A phenylalanine on a surface loop was the landmark of this site, flanked by acidic side chains and a helical patch rich in leucine. The target was an anti-sigma factor antagonist from Dactylosporangium, and the binder was a 77-residue minibinder. All structures and outcomes here came from a structural model, so they are plausible predictions that no experiment has checked.

The target sequence: MTDFAAVATPAPDGTVTVTASGELDMTSAPELINVLRNAIHAHGPSRVDLDLTGVTFMDSTGLQVLVAANTDVGGGLRITGTSPAVHRLLQLTGVLQEFGLSPT

The starting binder: SLREEAYEAAKESFLEILDVVEELIEENKLDQKQKHEIKILLMKLQKVFKKLVNKGKAEAIREERDSFKEYLRKVFG

In silico complex, binder last:
């Protein structure tokens, strides 16, 4: 059984952080994109942060979620943190800079 | 179940494919355009894996993994 969770946590400054944990794959991707789209709709595209530090596995279905969310915000999706698994995939596919993340 | 076995096979296969991509990068064989091409290819492969997982076809997933690994080494290696 996967233990995936995605939780939106609003801040007093009007931003919201969506925090994902567990395995981001074909079974959990719909939950994450739904939570992200709801947050973007409710708070605006410039007010949503995505925290992926708790994601222990990510495949290209998860990468598709990040690409879709990035499109929904008009580019520059704010990813506030990554796990080693997320960072590895983004680095190996050459997209770290699209999300404002350091190569190392 | 067959679906659970196929799901685990897809997860393991994806990681094995990433190991090949990493090997190619460490050998300085991939530029940024080629990384983008591989990203697109991985997304297409995931659609195939999803169909095979839904059918419980773990061995077909492993065969596709092996073919994809061979393709990466032949085309980019």
């Amino acid at each position: 059984m996967t233990d995936f969770a995605a939780v939106a946590t609003p801040a007093p400054d009007g931003t919201v952080t969506v925090t994902a944990s567990g395995e981001l794959d074909m079974t959990s991707a719909p939950e994450l994109i739904n939570v992200l789209r709801n947050a973007i709709h409710a708070h605006g595209p410039s007010r949503v942060d995505l925290d992926l530090t708790g994601v222990t596995f990510m495949d290209s279905t998860g990468l598709q979620v990040l690409v879709a969310a990035n499109t929904d915000v008009g580019g520059g999706l704010r990813i506030t943190g990554t796990s080693p698994a997320v960072h590895r995939l983004l680095q190996l596919t050459g997209v770290l800079q699209e999300f404002g993340l350091s190569p190392t | 179940s067959l679906r659970e076995e196929a799901y685990e096979a897809a997860k393991e296969s994806f990681l094995e494919i990433l190991d090949v991509v990493e090997e190619l990068i460490e050998e300085n064989k991939l530029d940024q355009k080629q990384k983008h091409e591989i990203k697109i290819l991985l997304m297409k492969l995931q659609k195939v894996f999803k169909k095979l997982v839904n059918k419980g076809k773990a061995e077909a997933i492993r065969e596709e993994r092996d073919s994809f690994k061979e393709y990466l080494r032949k085309v980019f290696g």

The binder's first helix lay across the target's Phe57, Leu89 and Leu92, while its second ran past the target's Thr93, Leu63 and Asp59. Each mutant carried two substitutions in the binder and was compared with the template, meaning the best design up to that point.

Changing Asp19 to Ala and Val21 to Trp, both in the first helix, gave a large predicted loss. Asp19 had formed a salt bridge with the target's Arg88, and Val21 had only grazed its Leu92. The mutant could not be placed reliably, perhaps because it lacked that charge or had too much bulk nearby.

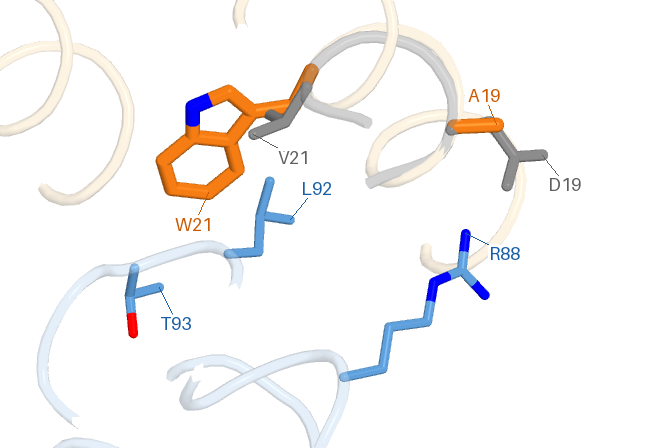
Asp19 to Ala and Val21 to Trp near the target's Arg88 and Leu92, with old side chains gray, new ones orange and target residues blue. Each close-up shows one of several predicted models, with close polar atoms joined by dashes; the discussion ignores those that don't recur across predictions.

The mutant with Ile25 to Phe and Lys35 to Asn scored far below the template. The original residues had rested against the target's Leu92 and Thr93, respectively. No trustworthy arrangement emerged; the ring may have fitted poorly, or asparagine may have been too short.

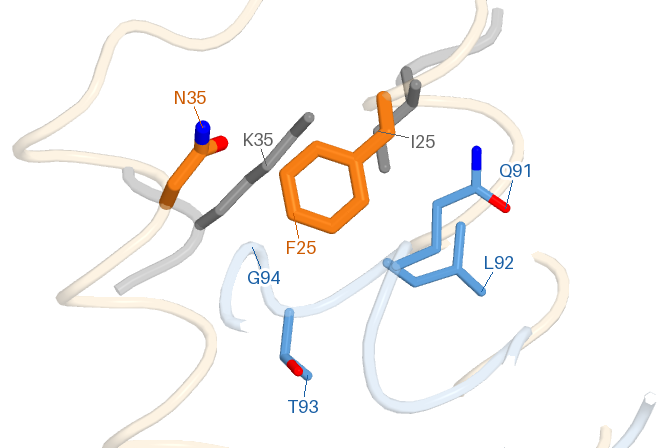
Ile25 to Phe and Lys35 to Asn, overlaid on the template's pose near the target's Leu92 and Thr93.

With Lys11 to Ile and Leu42 to Met, the modelled interaction got much weaker. Lys11 had paired with the target's Glu23 and leaned on its Phe57, while Leu42 had made a backbone hydrogen bond with its Ser60. The binding geometry became uncertain, but isoleucine could not have kept the salt bridge.

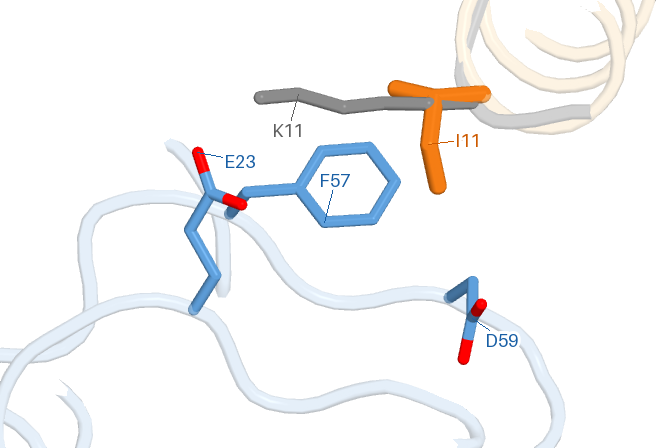
Lys11 to Ile, overlaid on the template's pose near the target's Glu23 and Phe57.

Glu22 to Arg with Met43 to Thr was predicted to bind far more weakly. The first substitution put a positive charge where a salt bridge to the target's Arg88 had been. The second shortened a side chain that had covered its Leu63 and Gln64. Either could explain why the model found no convincing complex.

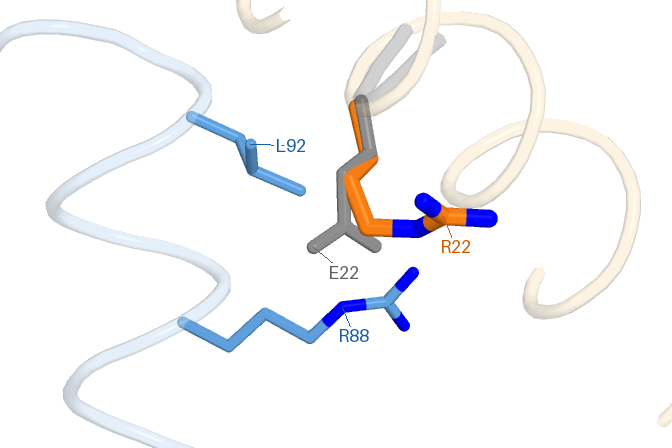
Glu22 to Arg, overlaid on the template's pose near the target's Arg88 and Leu92.

Tyr7 to His and Lys11 to Trp brought a steep predicted loss. Tyr7 had hydrogen-bonded to the target's Glu23 and Asp25, with Lys11 supplying a countercharge. A shorter ring and an uncharged one probably served this acidic loop less well, though the mutant's placement was too doubtful to tell.

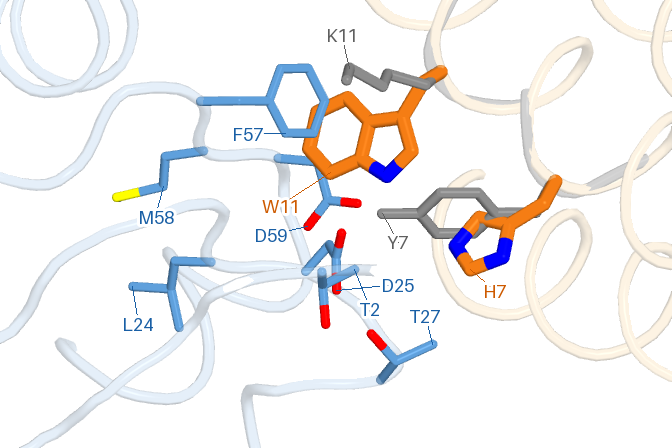
Tyr7 to His and Lys11 to Trp, overlaid on the template's pose near the target's Asp25 and Phe57.

In the second helix, His36 to Asp with Met43 to Ser scored far below the template. His36 had made no lasting contact, whereas Met43 had lain against the target's Leu63 and Gln64. There was no dependable structure to inspect, but serine, like threonine, would offer that patch little nonpolar surface.

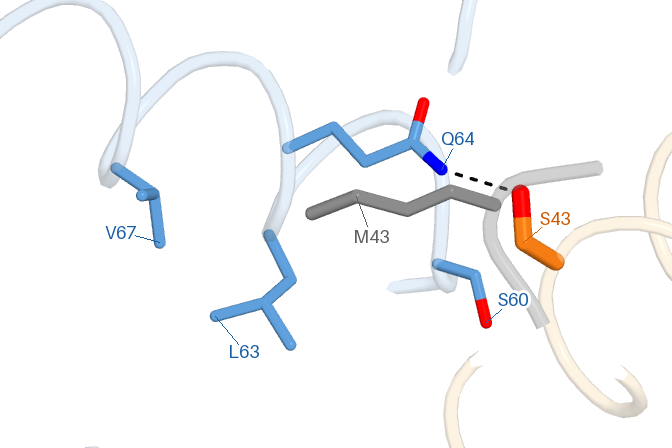
Met43 to Ser near the target's Leu63 and Gln64.

Lys35 to Arg and Lys47 to Glu produced a predicted gain. Lys35 had simply rested on the target's Thr93, but arginine, with its longer reach, hydrogen-bonded to the backbone of its Gln91. Position 47 went from no consistent contact to brushing the target's Gln64. The hydrogen bond was the likelier cause, although neither substitution was tested alone. Both entered the template.

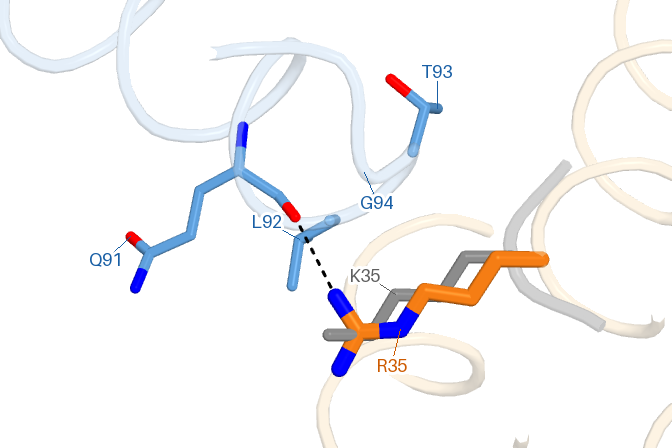
Lys35 to Arg near the target's Gln91, Thr93 and Gly94.

After Leu15 to Val and Leu18 to Pro, the modelled interaction got far weaker. Leu15 had touched the target's Phe57, and Leu18 its Leu89 and Leu92. The model could not settle on a complex, plausibly because valine reaches less far and proline disrupts helices.

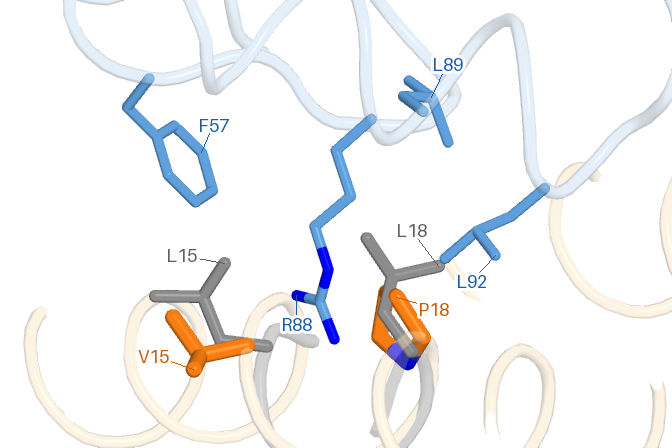
Leu15 to Val and Leu18 to Pro, overlaid on the template's pose near the target's Phe57, Leu89 and Leu92.

Lys39 to Ala with Glu47 to Asp scored about level with the template, which was retained. Alanine kept contact with the target's Thr93 but lost its Leu63, and Asp47 still only skimmed its Gln64. New contacts, from the binder's His36 to the target's Gly94 and from Met43 to the target's Ser60, may have compensated. The charge at position 39 appeared dispensable.

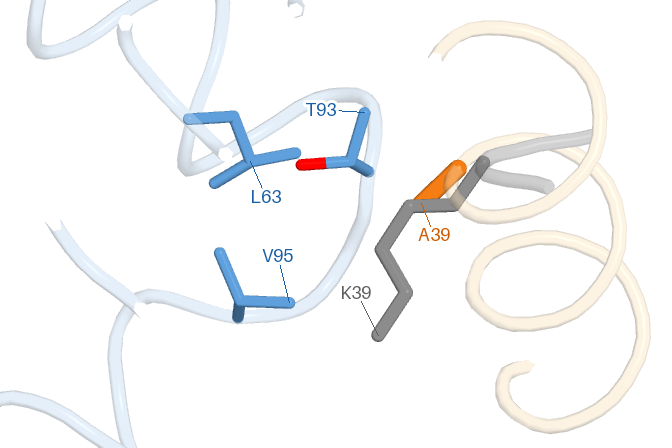
Lys39 to Ala near the target's Leu63 and Thr93.

A large predicted loss followed Phe14 to Leu and Lys50 to Gln. The Phe14 ring had spanned the target's Phe57, Asp59 and Leu89, and Lys50 had lain on its Met26. Shorter side chains might have left gaps, but the mutant's position was unresolved.

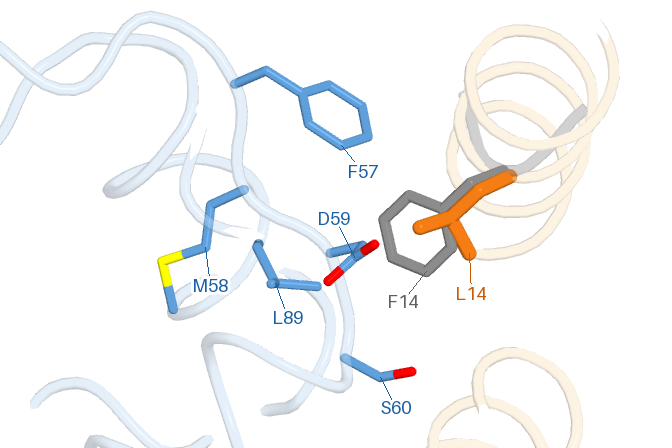
Phe14 to Leu, overlaid on the template's pose near the target's Phe57, Asp59 and Leu89.

The mutant carrying Glu4 to Lys and Leu18 to Phe was predicted to bind much more weakly. Position 4 made no regular contact before or after. Phe18 still met the target's Leu89 and Leu92, and the binder's Val21 now sat against that Leu92, but its Phe14 lost the target's Leu89. The larger ring may have crowded its neighbor.

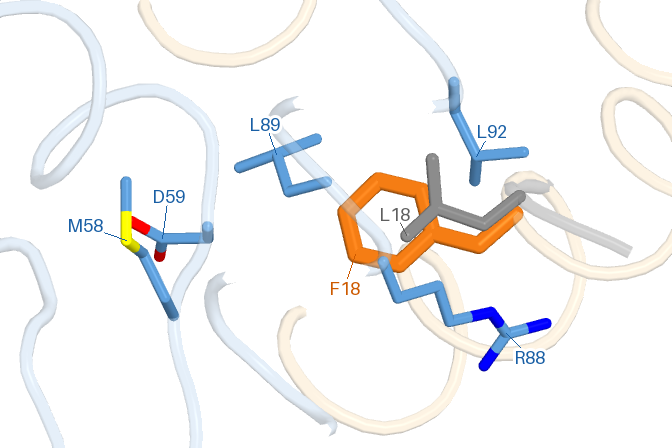
Leu18 to Phe near the target's Leu89 and Leu92.

Leu15 to Tyr with Gln46 to Arg fell far below the template in the prediction. Tyr15 still touched the target's Phe57, but the binder's Phe14 no longer did. Arg46 traded glutamine's hydrogen bond with the target's Asp59 for bonds to its Thr61 and Gln64. The new bonds apparently did not make up for what was displaced.

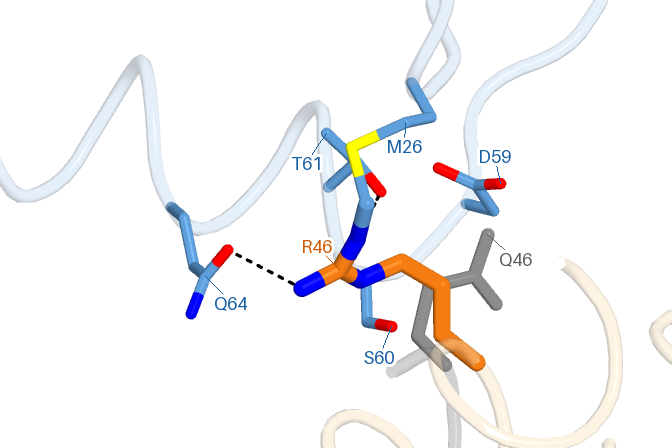
Gln46 to Arg near the target's Asp59, Thr61 and Gln64.

With Lys39 to Met and Met43 to Phe, the modelled interaction got stronger. Met39 covered the target's Leu63 and Thr93 as lysine had, but without bringing a charge to that largely nonpolar surface. Phe43 kept the target's Leu63 and Gln64 and added its Ser60. The binder's Gln46 packed less against the target's Asp59 but gained a hydrogen bond to its Thr61. Both substitutions were carried into the template.

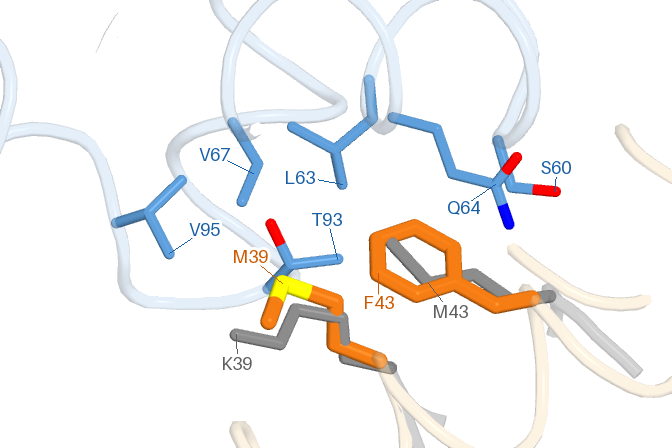
Lys39 to Met and Met43 to Phe near the target's Ser60, Leu63, Gln64 and Thr93.

Leu18 to Ile and Leu42 to Ile gave a large predicted loss. Ile18 shifted from the target's Leu89 toward its Arg88, and Ile42 lost the backbone hydrogen bond with its Ser60. The binder's Gln32 also let go of the target's Gly94. Isoleucine branches closer to the backbone than leucine, which may have changed how the helices sat.

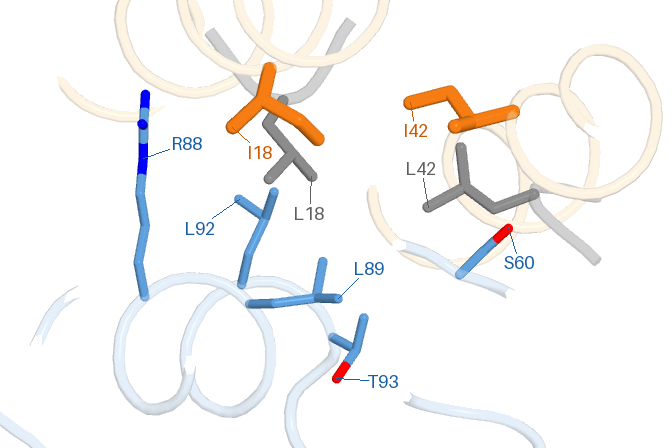
Leu18 to Ile and Leu42 to Ile near the target's Ser60, Leu89 and Leu92.

Arg35 to Thr with Gln46 to Glu scored below the template. Thr35 touched the target's Leu92 but gave up the backbone bond to its Gln91. Glu46 hydrogen-bonded to the target's Ser60 instead of its Asp59 and Thr61, and placed a negative charge close to that aspartate. Both the shorter reach and the repulsion could have contributed.

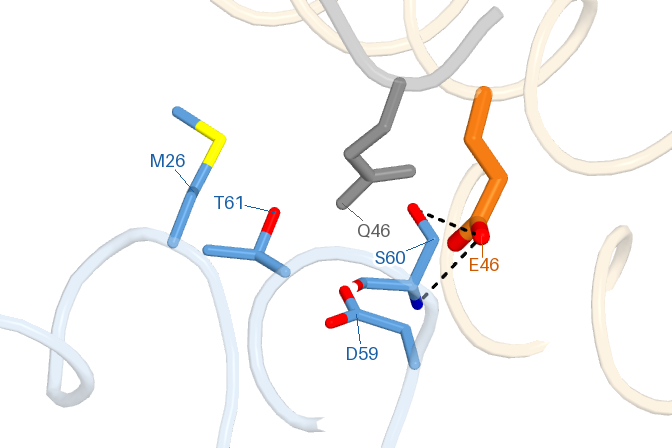
Gln46 to Glu near the target's Asp59, Ser60 and Thr61.

Ile25 to Val with Phe43 to Met left the modelled interaction essentially unchanged, and the template stayed. Val25 still reached the target's Leu92, while Met43 held its Leu63 and Gln64 but lost its Ser60. This suggested that the ring at position 43 was not essential, though the second substitution could have masked an effect.

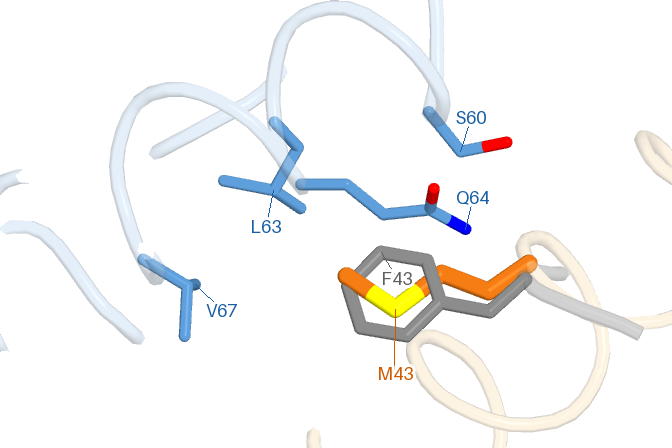
Phe43 to Met near the target's Ser60, Leu63 and Gln64.

The best design therefore combined Lys35 to Arg, Lys39 to Met, Met43 to Phe and Lys47 to Glu, and was predicted to bind more tightly than the starting binder.

Its sequence: SLREEAYEAAKESFLEILDVVEELIEENKLDQKQRHEIMILLFKLQEVFKKLVNKGKAEAIREERDSFKEYLRKVFG

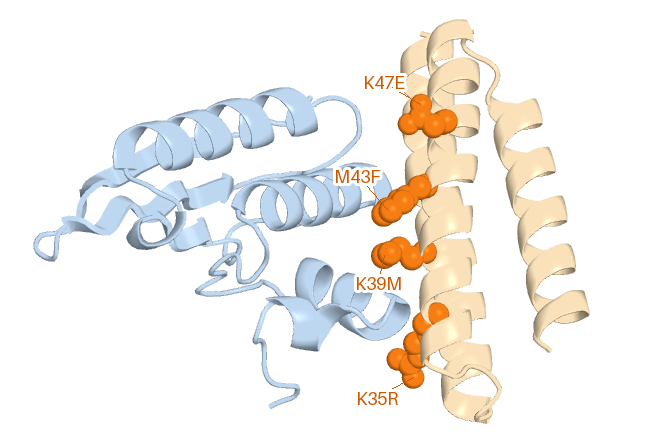
The final complex, with the target pale blue, the binder pale orange and the substituted side chains as orange spheres.

Because substitutions came in pairs, lessons about single positions remained inferences. On the binder's first helix, the predictions favored Phe14, Leu15 and Leu18 against the target's Phe57, Leu89 and Leu92, with a modest aliphatic residue at position 25. Around these, they favored the binder's Tyr7 and Lys11 facing the acidic loop, and its Asp19 and Glu22 facing the target's Arg88.

On the second helix, they favored arginine at 35 to reach the target's backbone, leucine at 42, sizeable nonpolar residues at 39 and 43 over the target's Leu63, and neutral glutamine at 46. They disfavored mutants that broke salt bridges, brought like charges together, put small polar residues at 43, or replaced Leu18 with a ring, proline or isoleucine.